# Minibinder design against a Thermosulfurimonas nucleotidyltransferase domain-containing protein

Target sequence: MAISPERKKRYMELVGEALSRAFPEADIVFFGSLVEGDFSERLSDIDVALYLGRPLEDREYGKLLKILEEEIPLLRRVEVVDLARVKDQEFLRYIIKRGHLWKGSSARLKSLIER

Starting binder, 73 residues: MTEKDHELIRKIKAAFREEREALIYNQAKSGDLDKLKEASLKEAKKTIKNPEVFKIVAKFITALYEEVKEDLQ

Predicted structure:
Amino acid sequence: MAISPERKKRYMELVGEALSRAFPEADIVFFGSLVEGDFSERLSDIDVALYLGRPLEDREYGKLLKILEEEIPLLRRVEVVDLARVKDQEFLRYIIKRGHLWKGSSARLKSLIER
Amino acid sequence: MTEKDHELIRKIKAAFREEREALIYNQAKSGDLDKLKEASLKEAKKTIKNPEVFKIVAKFITALYEEVKEDLQ
Repeated sequence: MAISPERKKRYMELVGEALSRAFPEADIVFFGSLVEGDFSERLSDIDVALYLGRPLEDREYGKLLKILEEEIPLLRRVEVVDLARVKDQEFLRYIIKRGHLWKGSSARLKSLIER
Repeated sequence: MTEKDHELIRKIKAAFREEREALIYNQAKSGDLDKLKEASLKEAKKTIKNPEVFKIVAKFITALYEEVKEDLQ
């Protein structure tokens, strides 16, 4: 069964607000099945990209892991991509062009896919 | 919190993910879910000594039964 719009919005708010509190200057982009309409409520992970304008440092990665494990009140797995570390240009373009920008700057993100 | 506390939380979440799938597969009734949630919260209160750990686990117990109710509607 397809996820309801209200449940999709709630998932994005729970994840996005937790990430935004921890990383206030981050761009946050949801992508994958949650935004493409084929999300399985029982099986799908929540895919989100995080962009600080630079790669996450080890301390920030540790902070991220604790948030994902302990602060988001969802049993569903949340997979976070550090956008600054994505090397596959097609994947990067997919996230930026097909993803849902939940918070941040569209212009900053688009600069990553132009060379 | 200690490293053992964090590991306990991870193990409990994994068990709750399996329980969620089992409850959905078995088509658990809403009234039974409310009773199971209350029992799980009482058991966690009795067995988890660290109040920080209890607060986190209680959030996941709540999430377990809310997600099952939503999936079965």

The site on this Thermosulfurimonas protein includes the target's helical Leu68 to Glu71, the loop from Ile72 to Arg76, and nearby Arg7, Arg10, Tyr11, Glu41 and Arg42. The binder meets it with helices 1 and 3. Below, target residues are always identified as such, and all others are the binder's. Structures and outcomes alike come from computational prediction and may not match real binding.

1. The likely effect of arginine in place of Lys13, glutamate in place of Gln27 and glutamine in place of Glu67 is that predicted binding gets much weaker. In the starting design, Lys13 hydrogen-bonds to the backbone of target Leu68 and Glu69, and Glu67 to that of target Leu75, while Gln27 lies in a loop without lasting contact. The mutant cannot be placed reliably, so disruption of those bonds is only a plausible explanation.

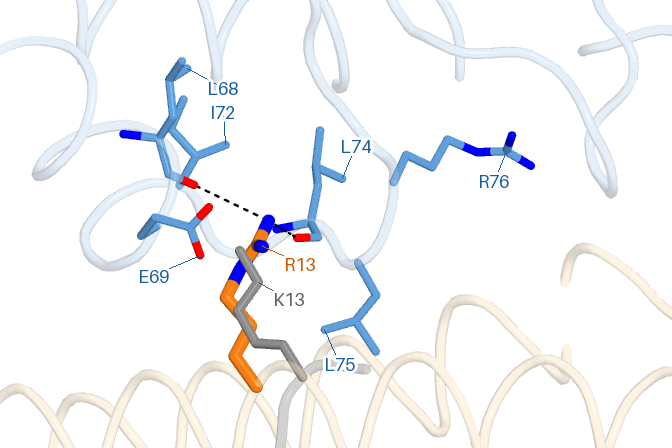
Arginine in place of Lys13 near target Leu68, Glu69 and Leu75, with the old side chain gray, the new one orange and target residues blue. These views use one predicted model apiece and draw its polar contacts as dashes; some don't hold up in repeat predictions, and the text doesn't count them.

2. Tyrosine in place of Phe60 and glutamate in place of Asp71 modify the binder, and its predicted affinity falls. Phe60, in helix 3, rests against target Glu70, Pro73, Leu74 and Leu75. Tyrosine keeps only the Leu75 packing and hydrogen-bonds to the backbone of target Glu69 and Glu70, perhaps a poor trade. Position 71 switches its salt bridge from target Arg7 to Arg76, and binder Glu70 loses its bridge to target Arg10.

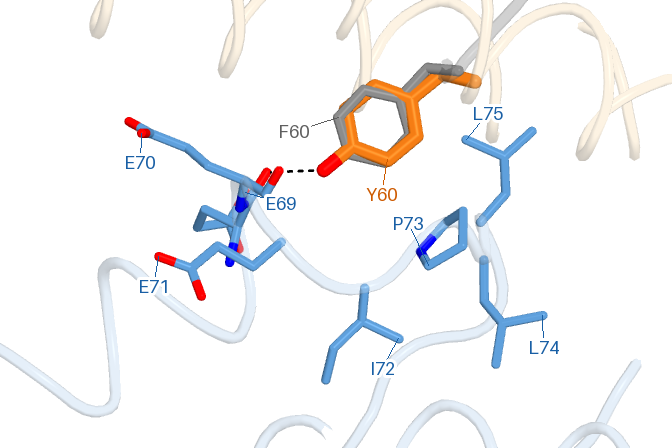
Tyrosine in place of Phe60, with target Glu69 to Leu75.

3. With asparagine in place of both Ile9 and Phe60, and tryptophan in place of Arg20, the candidate is predicted to bind far more loosely than the running best. No dependable binding mode emerges. Small polar side chains probably cannot replace the packing of Ile9 on target Glu70 or Phe60 on the target loop. Arg20's hydrogen bond to the backbone of target Arg42 is also at stake.

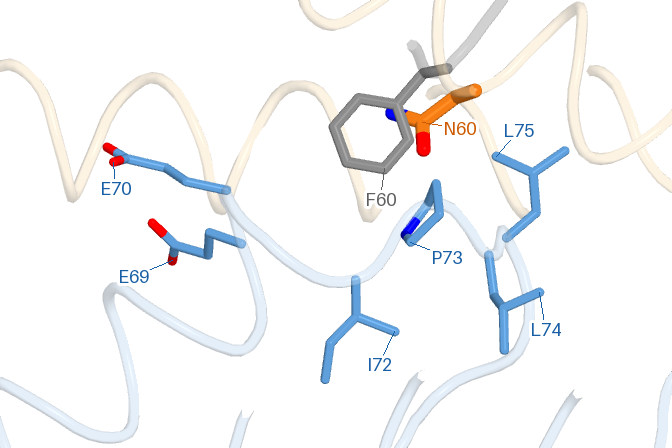
Asparagine in place of Phe60, with target Glu70, Pro73, Leu74 and Leu75.

4. Modeling suggests that, with leucine in place of Phe16 and proline in place of Ala28, the binder gains affinity. Leu16, in helix 1, touches target Leu75 as phenylalanine does, though Arg20 stops doing so. Position 28 stays clear of the target. The contacts leave the gain unexplained, although leucine may fit better or proline may stiffen its loop. This becomes the running best.

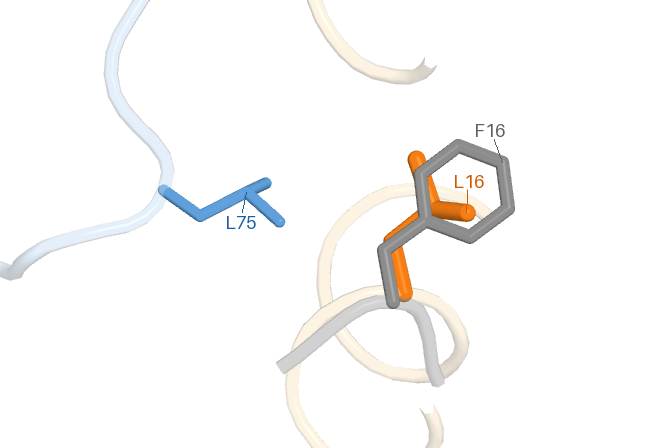
Leucine in place of Phe16, beside target Leu75.

5. Incorporating lysine in place of Glu18, glutamate in place of Lys42 and glutamine in place of Glu66 is expected to leave affinity about the same. None of the original residues holds a steady contact, and Gln66 merely grazes target Arg10. Phe60 adds packing on target Ile72 to no evident benefit. The mutations are not kept.

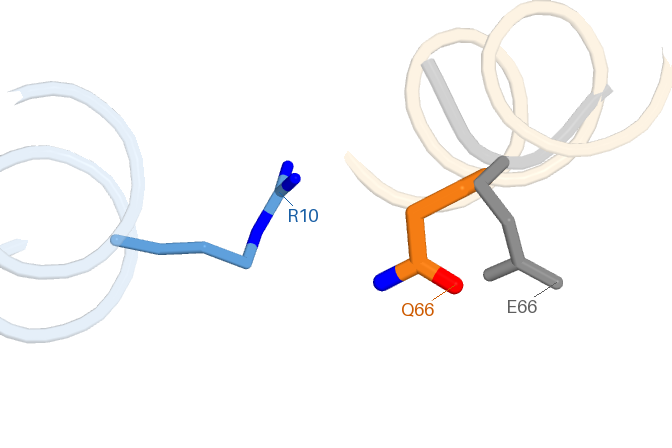
Glutamine in place of Glu66, near target Arg10.

6. Predicted binding with histidine in place of Arg10, lysine in place of Glu21 and alanine in place of Glu67 is impaired. His10 hydrogen-bonds to target Glu69, where arginine packs, and position 21 loses a faint contact with target Arg42. Alanine cannot reproduce Glu67's bond to the backbone of target Leu75, and Arg20 loses its bond to that of target Arg42. These losses may outweigh the new bond.

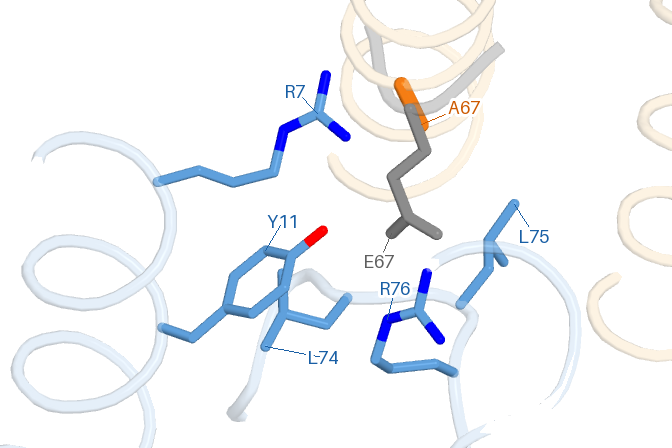
Alanine in place of Glu67, with target Arg7, Leu75 and Arg76.

7. The likely effect of phenylalanine in place of Ile9, lysine in place of Glu52 and serine in place of Glu67 is that modeled binding gets far weaker. No convincing complex is found. Glu52 is away from the interface, so suspicion falls on a ring crowding target Glu70 or a serine too short to reach the backbone of target Leu75.

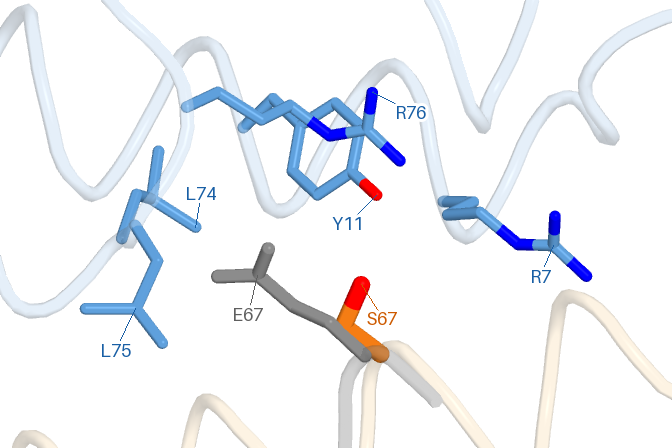
Serine in place of Glu67, with target Leu74, Leu75 and Arg76.

8. Glutamate in place of Arg17, histidine in place of Arg20 and methionine in place of Phe60 are introduced, and computed affinity falls sharply. In the running best, Arg17 bonds to the backbone of target Leu75 and Arg20 to that of target Glu41 and Arg42. Both sit near target arginines, but any relief of repulsion seems insufficient to offset replacing them and the Phe60 ring. The mutant's position is too uncertain to say more.

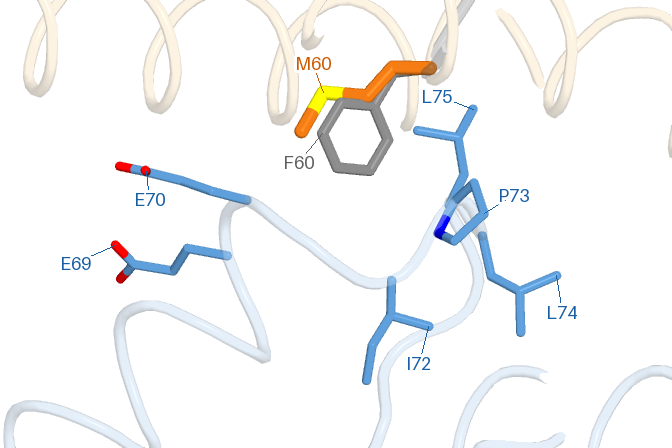
Methionine in place of Phe60, overlaid on the earlier design's pose, with target Glu70, Pro73 and Leu75.

9. With glutamate in place of Lys4, serine in place of Lys59 and glutamine in place of Glu66, the candidate is predicted to bind far more tightly than the running best. Position 4 makes no steady contact, position 59 brushes target Pro73 before and after, and Gln66 grazes target Arg10. Elsewhere, binder His6 and Arg10 gain packing on target Glu70, with Arg10 adding a salt bridge, while Lys13 and Arg20 each lose a backbone bond and Phe60 leaves target Leu74. The benefit may be indirect, and Gln66 brings none in the company it has in candidate 5. All three are carried forward.

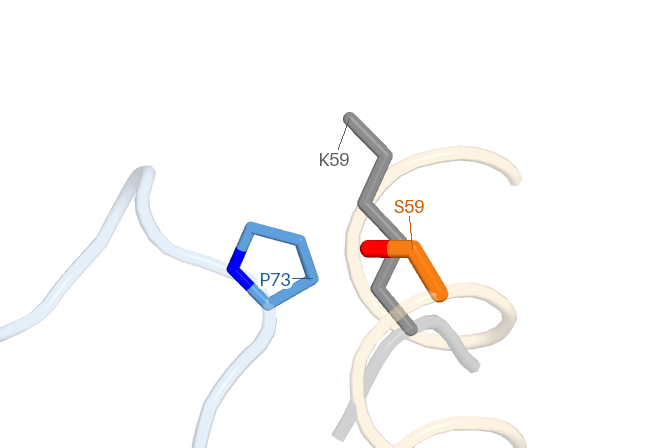
Serine in place of Lys59, beside target Pro73.

10. Modeling suggests that, with lysine in place of both Glu18 and Tyr25, and phenylalanine in place of Tyr65, the binder roughly retains its affinity. These helical positions make no lasting target contact in either form, which probably explains their tolerance. The running best is unchanged.

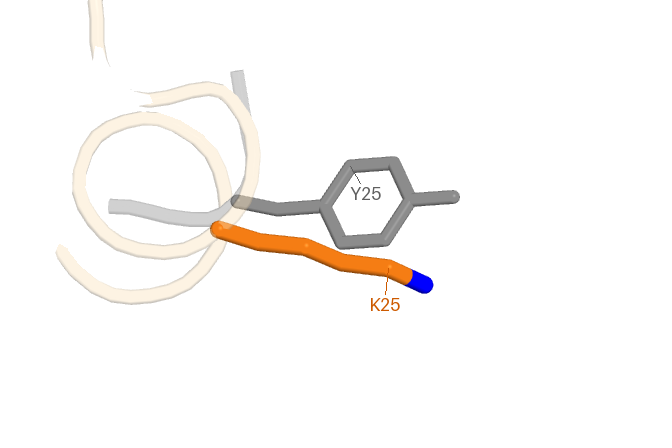
Lysine in place of Tyr25, with no target residue close enough to draw.

11. Incorporating leucine in place of Ile9, isoleucine in place of Ala63 and phenylalanine in place of Leu64 is expected to reduce affinity greatly. The three positions keep their respective partners, target Glu70, Pro73 and Leu75, and Ile63 also reaches target Leu14. However, Glu67 leaves target Leu74 and engages target Arg7 and Arg10, while Ile24 parts from target Arg42. Extra bulk on helix 3 may disturb a close fit.

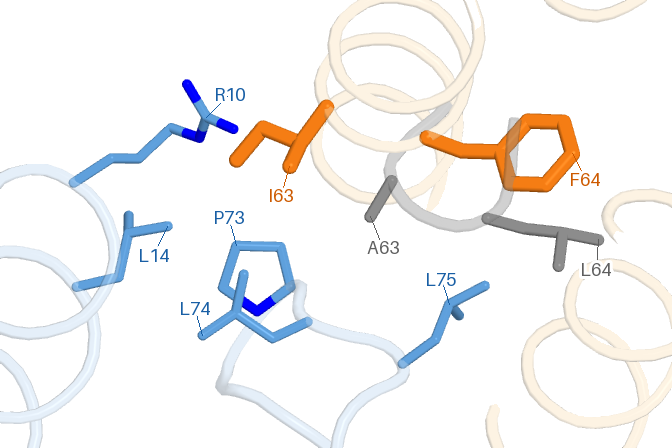
Isoleucine in place of Ala63 and phenylalanine in place of Leu64, with target Leu14, Pro73 and Leu75.

12. Modeled binding with leucine in place of Arg17 and glutamate in place of Gln66 is severely impaired. Leu17 lies against target Leu75 and Arg76, but its side chain cannot hydrogen-bond to the Leu75 backbone as arginine can. Arg20 picks up such a bond, yet Lys13 loses one to target Leu74. Glu66 gives up only a glancing contact, so position 17 seems the likelier cause.

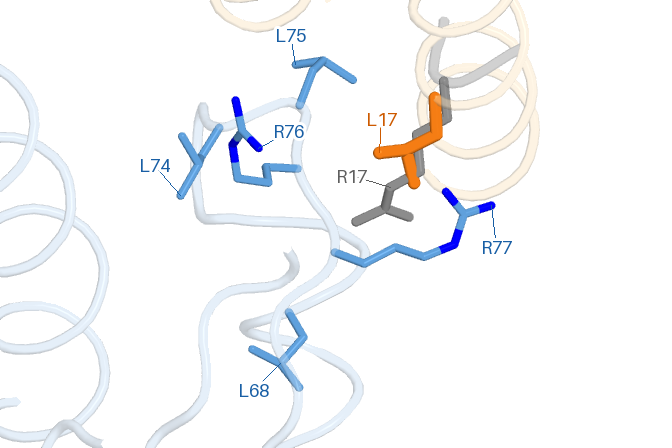
Leucine in place of Arg17, with target Leu75, Arg76 and Arg77.

13. The likely effect of leucine in place of both Arg10 and Arg20, and threonine in place of Lys13, is that computed binding gets much weaker. Leu10 stays on target Glu69 but forfeits the salt bridge to target Glu70. Lys13 bonds to the backbone of target Leu68, Ile72 and Leu74, whereas the short threonine hardly reaches target Glu69. Leu20 only skims target Leu75, and the binder shifts, probably for want of these polar anchors.

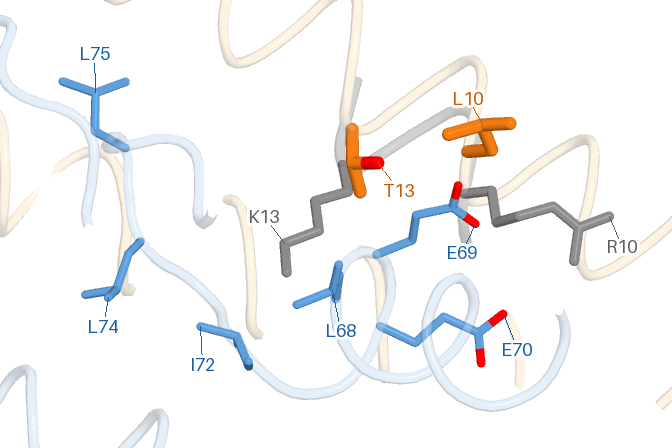
Threonine in place of Lys13 and leucine in place of Arg10, with target Leu68, Glu69, Glu70, Ile72 and Leu74.

14. Proline in place of Lys29, glutamine in place of Lys37 and alanine in place of Asp71 modify the binder, and its predicted affinity rises. Positions 29 and 37 remain off the interface. Ala71 gives up salt bridges to target Arg7 and Arg76 and packs on target Arg42 instead of Glu41. Binder Glu70 gains a hydrogen bond to target Tyr11, though it nears the like-charged target Glu41, and Arg20 returns to target Leu75. This rearrangement or a stiffer loop may be responsible. The candidate becomes the running best.

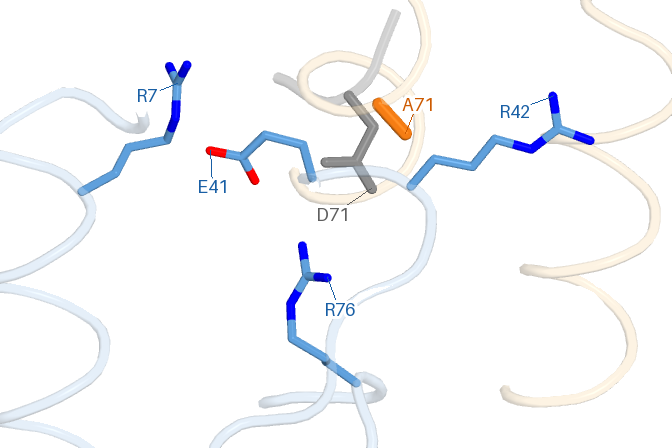
Alanine in place of Asp71, with target Arg7, Glu41, Arg42 and Arg76.

15. With alanine in place of Leu16, tyrosine in place of Phe60 and asparagine in place of Glu70, the candidate is predicted to bind more loosely than the running best. Ala16 still touches target Leu75. Tyr60 again abandons target Glu70 and Pro73 and bonds to the backbone of target Glu69. Neutral Asn70 reduces the salt bridge with target Arg7 to a hydrogen bond and loses target Tyr11. Binder Arg10's bridge to target Glu70 also disappears, so lost charge pairing may contribute.

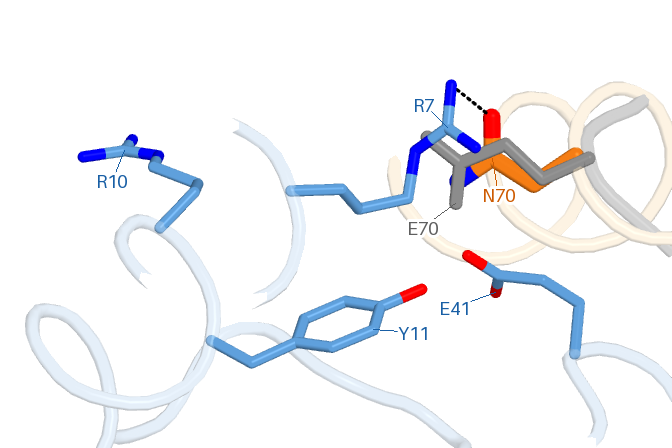
Asparagine in place of Glu70, with target Arg7, Tyr11 and Glu41.

16. Modeling suggests that, with arginine in place of Lys13 and aspartate in place of Glu67, the binder loses much of its affinity. Arg13 keeps lysine's backbone bonds but stops packing on target Leu75. The shorter Asp67 loses its bonds to the backbone of target Leu75 and Arg76. It instead bonds to target Tyr11 and pairs with the charge of target Arg76, close to the repelling target Glu41. Reach appears to matter even when charge is conserved.

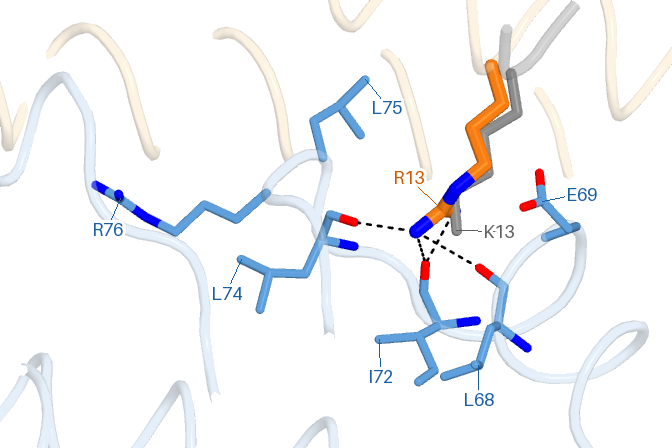
Arginine in place of Lys13, with target Leu68, Ile72, Leu74 and Leu75.

The overall best is candidate 14, which includes the mutations of candidates 4 and 9. It has a confidently modeled interface and is predicted to bind far better than the starting design.

Final sequence: MTEEDHELIRKIKAALREEREALIYNQPPSGDLDKLQEASLKEAKKTIKNPEVFKIVASFITALYQEVKEALQ

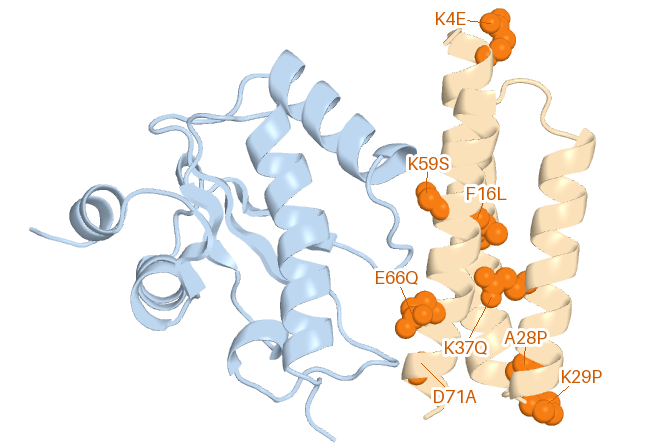
The final complex, with the target pale blue, the binder pale orange and side chains that differ from the start as orange spheres.

The predictions favor surrounding target Leu75 with moderately sized nonpolar side chains, Leu16 and Leu64, and placing Phe60 against target Glu70 and Pro73. They favor long polar side chains that reach the neighboring target backbone: Lys13, Arg17 and Glu67. At the edges, His6, Ile9 and Arg10 meet target Glu70, binder Glu70 engages target Arg7 and Tyr11, and Ile24 and the small Ala71 rest on target Arg42.

Since mutations come in groups, individual effects remain inferred. The results argue against shortening positions 13, 17 or 67, adding polarity at 60, enlarging 63 and 64 together, or replacing Ile9, Arg10 or Arg20. Predicted gains come from combining changes at position 16, the rim and sites off the interface while keeping the backbone-binding side chains of Lys13, Arg17 and Glu67.